How an Antibody Fv Meets a Rap1a Immunity Protein Domain

Let's begin with one residue on the target: glutamate 92. It carries a negative charge, yet most of what surrounds it in the starting model is not a matching positive charge. From the antibody's heavy chain, Val33, His35 and Trp50 lie against it, and His35 also gives it a hydrogen bond. From the light chain, Leu96 reaches the same residue. So here is the question to carry through this talk: what kind of side chain does a site like this want?

The target is a Rap1a immunity protein domain-containing protein from Pseudomonas. The binder is an antibody Fv, one heavy and one light variable domain. Every structure and every binding outcome described here comes from a structure prediction model, not from an experiment. Residues are numbered sequentially along each chain shown, not by an antibody numbering scheme.

Target sequence: MLPKIRWAILTVMTMASAQPAFAYTGNDLVDWSRGFDAMQSGGVATWKDGMFVGYVAGVAETVNGVIYCPKREPTHLQNAAIVAKQLKANPEVWAEDASVIVVTALRSVAPCPKP

Starting Fv: VH: QVQLVQSGAEVKKPGASVKVSCKASGYENDMPVIHWVRQAPGQRPEWMGWILVEVALTKYSQKFQDRVNLTRDTSASTVFMELINLRFEDTAIYYCIRLNSDQPWGQGTLVTVSS VL: EIVLTQSPLSLPVTLGQPASISCRSSQDLSDEYGETYLNWFQQRPGQSPRRLIYKVSNRASGVPDRFSGSGSGTDFTLRISRVEAEDIGVYYCMQLHNGTLTFGQGTRLEIK

Structure prediction before any mutation:
């Protein structure tokens, strides 16, 4: 005789799939930068504005003098504005790595001379 | 104003390869994405892929990914589309495209595959 | 994956009369931020395509105001208020979605 199914709770451990590498994408940059123009025009700064400006600043400091050679030292807000402009102009790349987009945008404006 | 000027018409045999050039001017201080499409006689345009010129980041159509290679020469402001193992059905006009432009399409390059 | 279906595929029109071309997408073309990158191109005989409309309804520079675009979601329309002789050619809708391009079959506009 087949026993009735008892409420023996099978604890199915749902193994969360391994998290992807912690690379942000252009979609994250777009999301963080939506309020950027309003913030620069006197609007309230949000945590997303901070993420956007902070991310760009980190990349810019890393590559400054290596692949990004502005003639005058730009502010972090100026670097963020360069990146925001290129994001808006190039929706094709929004699924790509955020660091590649930021580096490309900055380098396109002020590439370093070749040694 | 962005201008896309492509190389001239080509005649190839089956099994050969072709490399079409697209010279892009007017991209100073910009992060251009250049698409490639082809249009066989009487057919709709068919997307092949794009290249983010500054860093040679590419995305390919699944149909073409095994046969197409997009490259660039930044010193000459030129991108290249190479299609290998040509077949008769690859006879088409090949276009480069910059969507963020008043004149997005190059003039086209006819590639004829015949024995 | 995305399929754009145009109708009609052939459109004979009397000079001075309106024309309307439909483009239907197999799925909603809005991106996750609510933008829709739907374009209309005109290809005159023997020429490369020319942009007429971008982002559904915005006329490209130098395009006459008799051309207009509308739509949302999966259904989009190009209208010509008064067809002129130079409007002969093939009209394509095209979308940009997740970094890829897809084209409709084209609509051949001819003068009766």
């Amino acid at each position: 005789m087949l026993p009735k199914i008892r409420w023996a709770i099978l604890t199915v451990m749902t193994m969360a799939s391994a998290q992807p590498a912690f690379a942000y994408t252009g979609n994250d940059l777009v999301d963080w930068s939506r309020g950027f123009d309003a913030m620069q025009s006197g609007g309230v700064a949000t945590w997303k504005d901070g993420m956007f400006v902070g991310y760009v600043a980190g990349v810019a400091e890393t590559v400054n003098g290596v692949i990004y050679c502005p003639k005058r030292e730009p502010t972090h807000l100026q670097n963020a504005a360069i990146v925001a402009k290129q994001l808006k102009a190039n929706p094709e790349v929004w699924a790509e790595d955020a660091s590649v987009i930021v580096v490309t945008a900055l380098r396109s404006v002020a590439p370093c001379p070749k040694p | 104003q962005v201008q896309l000027v492509q190389s001239g018409a080509e005649v190839k045999k089956p099994g050969a390869s072709v490399k079409v050039s697209c010279k892009a001017s007017g991209y100073e201080n910009d992060m251009p994405v250049i698409h490639w499409v082809r249009q066989a006689p009487g057919q709709r345009p068919e997307w092949m892929g794009w290249i983010l010129v500054e860093v040679a980041l590419t995305k390919y159509s699944q149909k073409f990914q095994d046969r197409v290679n997009l490259t660039r020469d930044t010193s000459a402001s030129t991108v290249f589309m190479e299609l290998i193992n040509l077949r008769f059905e690859d006879t088409a006009i090949y276009y480069c495209i910059r969507l963020n432009s008043d004149q997005p399409w190059g003039q086209g390059t006819l590639v004829t595959v015949s024995s | 994956e995305i399929v754009l279906t145009q109708s009609p595929l052939s459109l004979p029109v009397t000079l001075g009369q309106p024309a309307s071309i439909s483009c239907r997408s197999s799925q909603d073309l809005s991106d996750e931020y609510g933008e829709t990158y739907l374009n209309w191109f005109q290809q005159r005989p023997g020429q490369s395509p020319r942009r007429l409309i971008y982002k559904v309804s915005n006329r490209a520079s130098g395009v006459p105001d008799r051309f207009s675009g509308s739509g949302s979601g999966t259904d989009f329309t190009l209208r010509i208020s008064r067809v002129e002789a130079e409007d002969i050619g093939v009209y394509y809708c095209m979308q940009l979605h997740n970094g890829t391009l897809t084209f409709g079959q084209g609509t051949r506009l001819e003068i009766k």

Around Glu92, the target offers three helical stretches and a short loop. Heavy Met31 lies over Gln86, Asn90, Thr104 and Ala105. Heavy Leu52 touches Thr104, and heavy Glu54 forms a salt bridge with Arg107. On the other side, light Tyr33 covers Val30, Arg34 and Trp94, while light Tyr37 sits on Pro91. Each mutant is compared with the current lead, which at first is the starting Fv.

The first mutant changes heavy asparagine 29 to serine, in the first heavy CDR loop. It is a poorer predicted binder, so the starting Fv stays as the current lead. Asparagine 29 makes only light contact with the target's Gln86, Ser108 and Val109. Serine 29 gains a backbone hydrogen bond to Ser108, but neighboring heavy Asp30 loses its own backbone bond to that residue, and heavy Arg98 loses a hydrogen bond to Asn90. Serine is also the smaller side chain, which may leave less to fill this edge of the site.

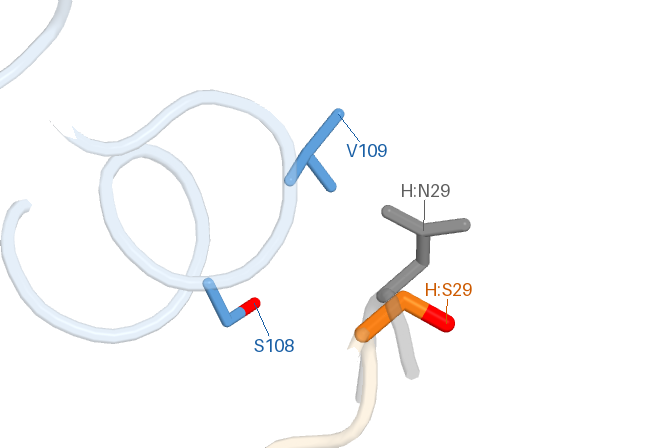
Heavy asparagine 29 to serine, with the old side chain in gray, the new one in orange, and the target's Ser108 and Val109 in blue. Only one of the repeated predictions is pictured each time, with dashes for its possible hydrogen bonds; the text follows the consensus of the predictions, so the two can differ.

Next, the light chain: tyrosine 37 to phenylalanine, in the first light CDR loop. This substitution is predicted to boost binding, and it becomes part of the current lead. The tyrosine rests on the target's Pro91. Phenylalanine keeps that contact and adds Trp94, while light Tyr33 gives up its own contact with Trp94. Across the interface, heavy Asp30 picks up a hydrogen bond to Gln86. The two side chains differ only by a hydroxyl group, so a plausible reading is that a less polar ring suits the proline and tryptophan beneath it.

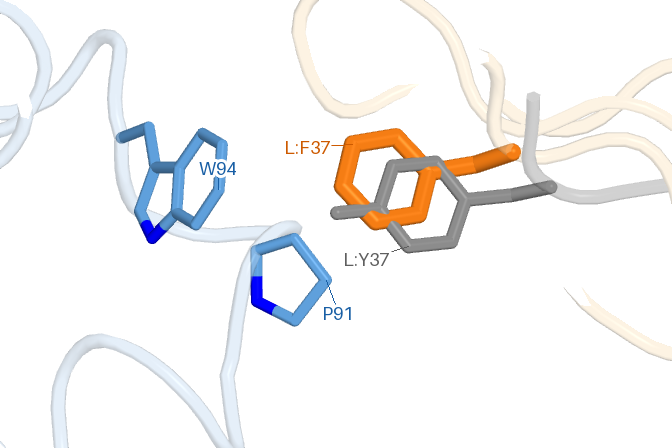
Light tyrosine 37 to phenylalanine, shown with the target's Pro91 and Trp94.

Stay on the light chain, now in its third CDR loop, where asparagine 98 becomes aspartate. The calculation sees essentially no change, and the current lead is kept. Asparagine 98 only grazes the target's Ala95, and aspartate 98 has no lasting contact at all. Light Tyr33 does gain contact with Asn27 and a backbone hydrogen bond to Arg34, without a visible benefit. A negative charge put in at this position seems to matter little, probably because the side chain sits at the margin of the interface.

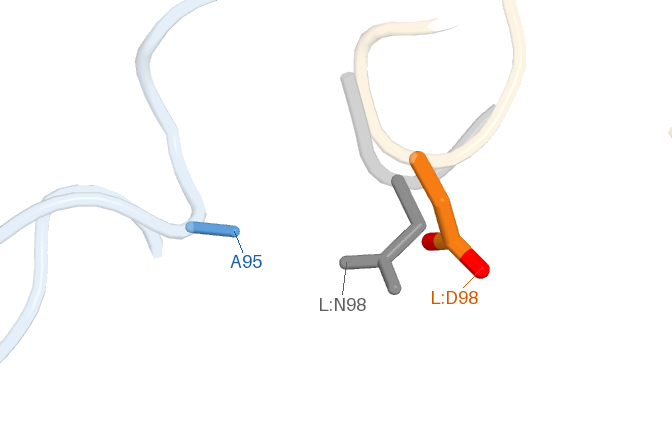
Light asparagine 98 to aspartate, shown with the target's Ala95.

Now we go back to Glu92. If the target shows a negative charge, why not offer it a positive one? This mutant changes light leucine 96 to lysine. It is disfavored by the calculation, and leucine stays in the current lead. The odd part is that lysine does what the charge argument asks. It forms a salt bridge with Glu92, makes a side-chain hydrogen bond to the backbone of Ala89, and still lies against Pro91 and Glu92. Elsewhere, however, heavy Trp50 loses Val93 and Glu96, and heavy Asp30 loses its hydrogen bond to Gln86. One likely reason is that a charged lysine must give up water to sit here, a price that greasy leucine does not pay.

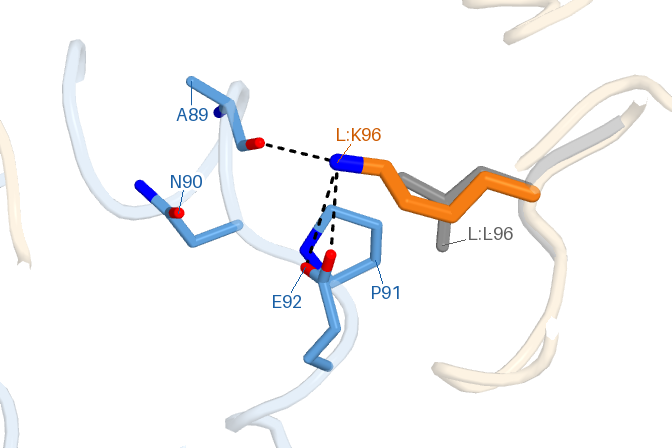
Light leucine 96 to lysine, with the old binder laid onto the new pose and the target's Ala89, Asn90, Pro91 and Glu92 drawn.

Over to the heavy chain, where methionine 31 becomes isoleucine. The modelled interface deteriorates, so methionine is retained. In the current lead, methionine 31 touches Gln86, Asn90, Thr104 and Ala105, and its backbone bonds to both Gln86 and Asn90. Isoleucine touches the same four residues but keeps only the backbone bond to Gln86. Heavy Trp50 also loses its contacts with Glu92 and Val93, and the heavy Asp30 hydrogen bond moves from Gln86 to Asn90. Both side chains are nonpolar, so polarity is not the issue. The difference may lie in shape, since methionine is long and unbranched while isoleucine is branched and stiffer.

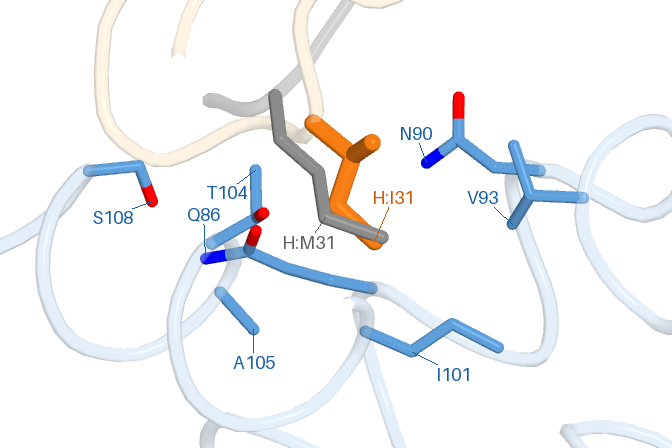
Heavy methionine 31 to isoleucine, shown among the target's Gln86, Asn90, Val93, Ile101, Thr104, Ala105 and Ser108.

The next mutant pairs that same substitution, heavy methionine 31 to isoleucine, with heavy leucine 52 to phenylalanine in the second heavy CDR loop. The pair is expected to hurt binding badly, and neither change is carried forward. Isoleucine 31 now reaches only Gln86 and Ala105. Phenylalanine 52 keeps leucine's contact with Thr104 and adds Val93, yet heavy Trp50 loses Glu92 and heavy Asp30 loses its bond to Gln86. Isoleucine alone already costs something, and the pair costs more. That hints that the bulkier ring at 52 adds to the damage, though phenylalanine is not tested here by itself.

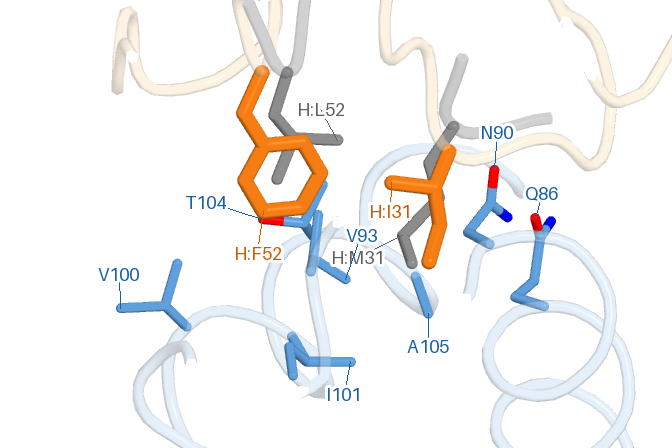
Heavy methionine 31 to isoleucine with heavy leucine 52 to phenylalanine, shown with the target's Gln86, Asn90, Val93, Val100, Ile101, Thr104 and Ala105.

Another pair follows, this time on the light chain: aspartate 31 to valine in the first CDR loop, and leucine 101 to isoleucine in the third. Together they make a better predicted binder, and both enter the current lead. The contacts do not tell us why. Aspartate 31 only brushes the target's Trp94, valine 31 has no lasting contact, and residue 101 has none before or after. Heavy Asp30 even loses its hydrogen bond to Gln86. At this point, the credit can't be divided between the two.

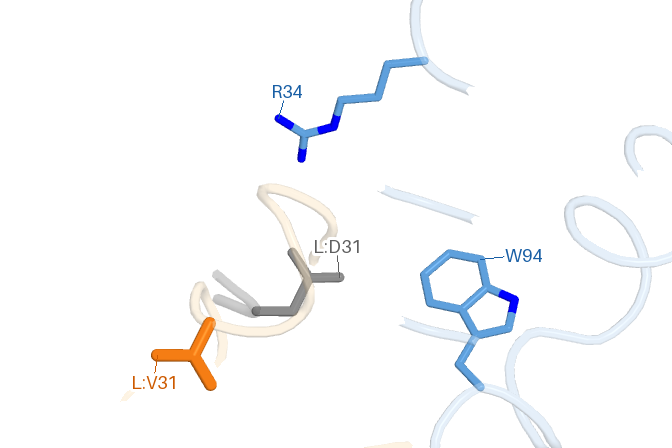
Light aspartate 31 to valine, shown with the target's Arg34 and Trp94.

Can we separate them? This mutant takes light valine 31 back to aspartate and leaves isoleucine 101 in place. It is a poorer predicted binder, so valine stays. That isolates position 31: with isoleucine at 101, valine is favored over aspartate. The aspartate mutant does not lack for contacts, either. It brushes Trp94 again, heavy Asn29 gains a backbone hydrogen bond to Gln86, and light Tyr33 makes a side-chain bond to the backbone of Asn27. The preference may reflect the cost of placing a charge near an aromatic, nonpolar tryptophan, but the contacts alone don't settle it.

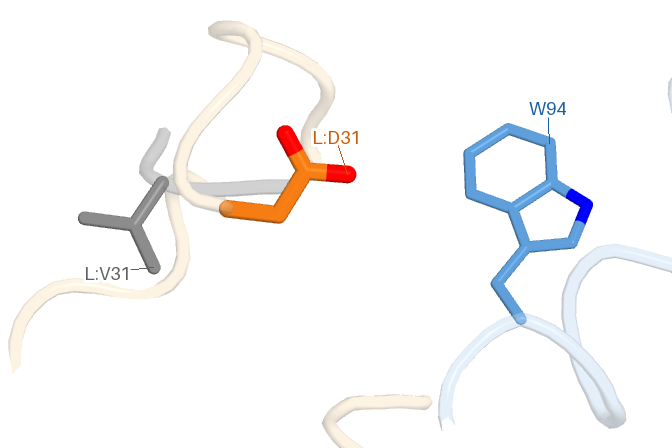
Light valine 31 to aspartate, shown with the target's Trp94.

Back in the first heavy CDR loop, proline 32 becomes isoleucine. The calculation favors this substitution, and it joins the current lead. Proline 32 sits lightly near the target's Asn90, and isoleucine 32 makes no steady contact of its own. The visible changes are in its neighbors: heavy Asn29 gains a backbone hydrogen bond to Ser108, and heavy Asp30 regains its bond to Gln86. The salt bridge between heavy Glu54 and Arg107 is lost. Since proline restricts the backbone and isoleucine does so less, the loop may settle more easily against the target.

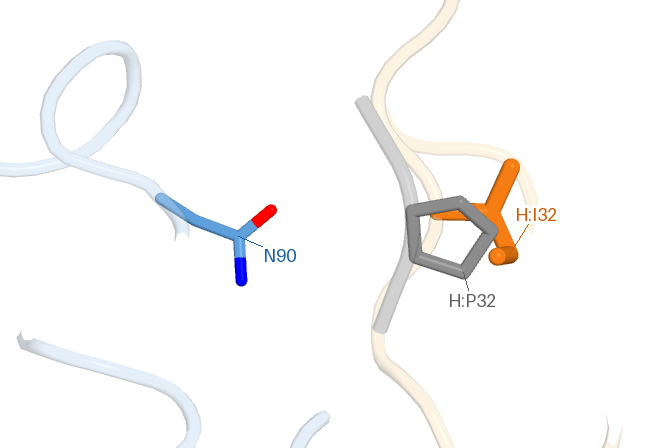
Heavy proline 32 to isoleucine, shown with the target's Asn90.

What about putting a proline in? In the second heavy CDR loop, leucine 57 becomes proline. Binding is predicted to diminish, and leucine is kept. Both side chains lie against the target's Glu96, so the local contact survives. Farther off, heavy Leu52 and Glu54 both lose Thr104, and heavy Asn29 loses its backbone bond to Ser108. New contacts appear too: heavy Asn29 with Val109, heavy Met31 with Val93, and a side-chain bond from heavy Asn100 to the backbone of Ala89. They don't make up the difference. Proline's ring limits how the backbone can bend, which may disturb the rest of this loop.

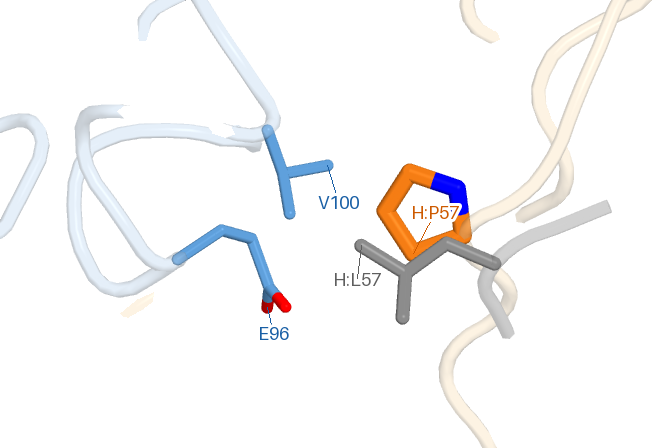
Heavy leucine 57 to proline, shown with the target's Glu96 and Val100.

We return to Glu92 once more, with heavy histidine 35 changed to leucine. The prediction is close to a tie, and histidine remains in the current lead. Leucine still lies against Glu92 but can't make histidine's hydrogen bond to it. Heavy Asn29 also loses its backbone bond to Ser108, and heavy Lys59 loses a salt bridge with Glu96. In return, the backbones of heavy Met31 and Val33 bond to Asn90, and heavy Glu54 rests on Arg107. These gains may offset the losses, so the histidine's hydrogen bond does not look essential.

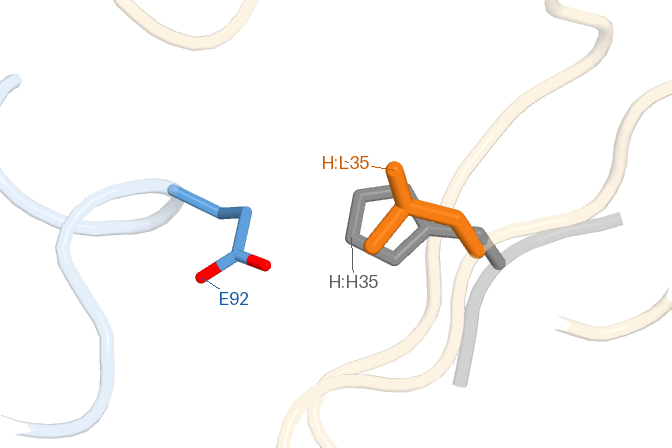
Heavy histidine 35 to leucine, shown with the target's Glu92.

On the light chain, isoleucine 101 becomes valine. The predicted binding hardly moves, and isoleucine stays. Neither side chain has a steady contact with the target. Heavy Glu54 regains its salt bridge with Arg107 and heavy Asn100 touches Ala89, while heavy Asn29 loses its backbone bond to Ser108. Isoleucine and valine are both branched and nonpolar, so a small effect away from the target is unsurprising.

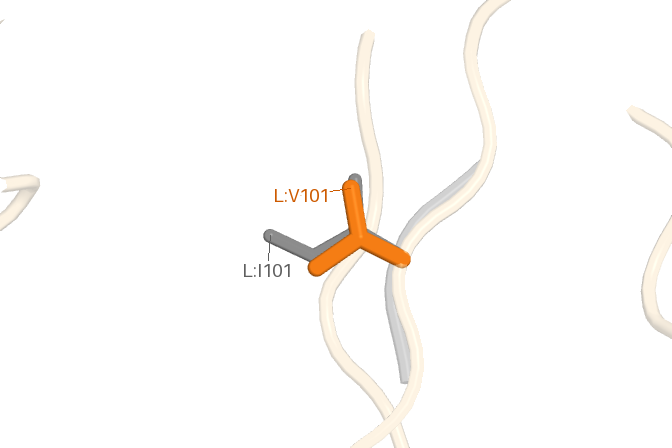
Light isoleucine 101 to valine, a position with no target residue close enough to draw.

Heavy position 52 comes up again, now by itself: leucine to tyrosine. The calculation strongly disfavors this mutant, and leucine remains. Tyrosine keeps Thr104 and adds Val93, just as phenylalanine does in the earlier pair. Heavy Arg98 also gains a hydrogen bond to Asn90. Meanwhile, heavy Met31 loses Asn90 and Ala105, and heavy Asp30 loses Gln86. The likely problem is size: a large aromatic ring appears to gain its own contact at the expense of its neighbors.

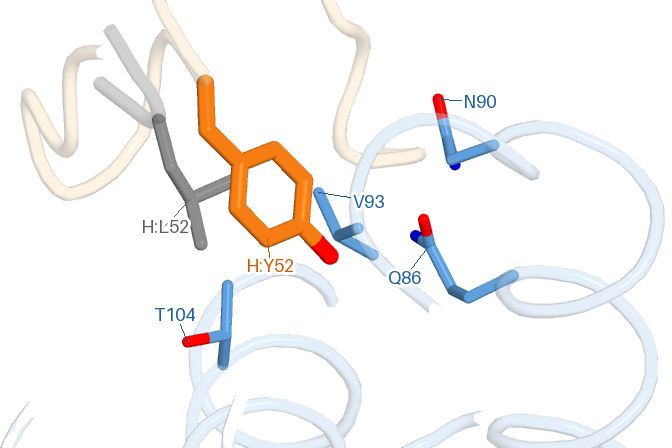
Heavy leucine 52 to tyrosine, shown with the target's Gln86, Asn90, Val93 and Thr104.

Then comes light tyrosine 33 to methionine. It is predicted to bind about as well as the current lead, which therefore stands. Tyrosine touches Asn27, Val30 and Asp31. Methionine keeps the last two, trades Asn27 for Arg34, and preserves the backbone bond to Arg34. Both are sizeable side chains that can cover this helix, so the aromatic ring and its hydroxyl seem dispensable.

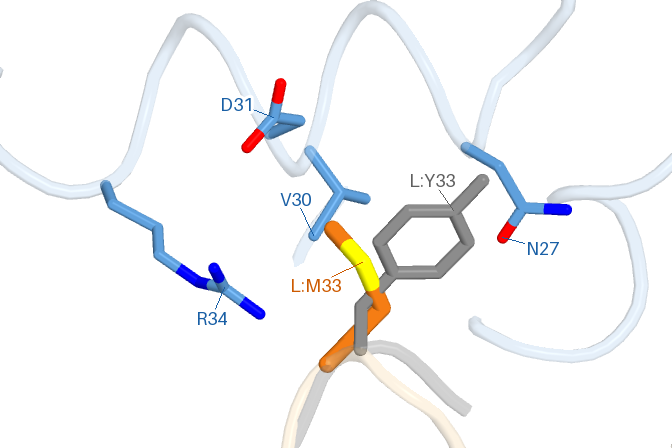
Light tyrosine 33 to methionine, shown with the target's Asn27, Val30, Asp31 and Arg34.

That closes the series. The overall best design carries heavy isoleucine 32 and light valine 31, phenylalanine 37 and isoleucine 101, and it is predicted to be a far better binder than the starting Fv.

Final Fv: VH: QVQLVQSGAEVKKPGASVKVSCKASGYENDMIVIHWVRQAPGQRPEWMGWILVEVALTKYSQKFQDRVNLTRDTSASTVFMELINLRFEDTAIYYCIRLNSDQPWGQGTLVTVSS VL: EIVLTQSPLSLPVTLGQPASISCRSSQDLSVEYGETFLNWFQQRPGQSPRRLIYKVSNRASGVPDRFSGSGSGTDFTLRISRVEAEDIGVYYCMQLHNGTITFGQGTRLEIK

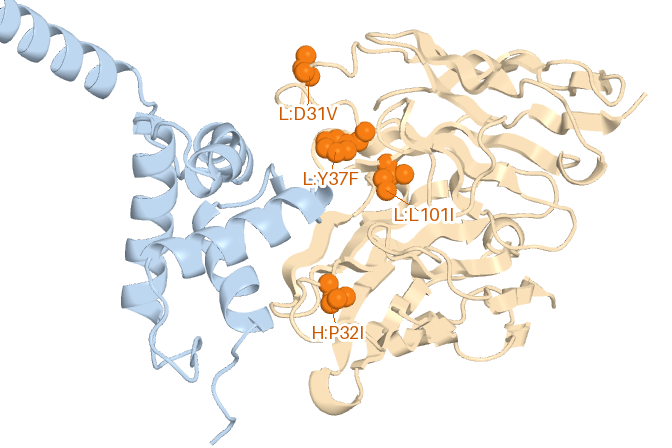
The whole final complex, with the target in pale blue, the binder in pale orange, and the side chains that differ from the start as orange spheres.

So what does this target want? The predictions favor a mostly nonpolar surface around Glu92 and Pro91, with polar contacts at the edges. On the heavy chain, they favor a long, flexible methionine at 31 over isoleucine, and leucine at 52, where large aromatic rings are best avoided. Leucine is preferred to proline at 57, isoleucine to proline at 32, and, in the starting Fv, asparagine to serine at 29. Position 35 accepts histidine or leucine against Glu92.

On the light chain, they favor phenylalanine over tyrosine at 37, above Pro91 and Trp94, and leucine over lysine at 96, even though lysine finds its salt bridge. Valine is preferred to aspartate at 31. Position 33 takes tyrosine or methionine, and 98 tolerates asparagine or aspartate. At 101, isoleucine and valine look equivalent, while isoleucine's advantage over the original leucine is never isolated. Heavy Trp50, which spans Glu92, Val93 and Glu96, is never varied, so its importance is only suggested by its contacts.

The broader lesson is to judge a substitution by what happens across the whole interface. In these models, a new contact or even a new salt bridge does not guarantee stronger predicted binding, and some of the helpful changes barely meet the target at all.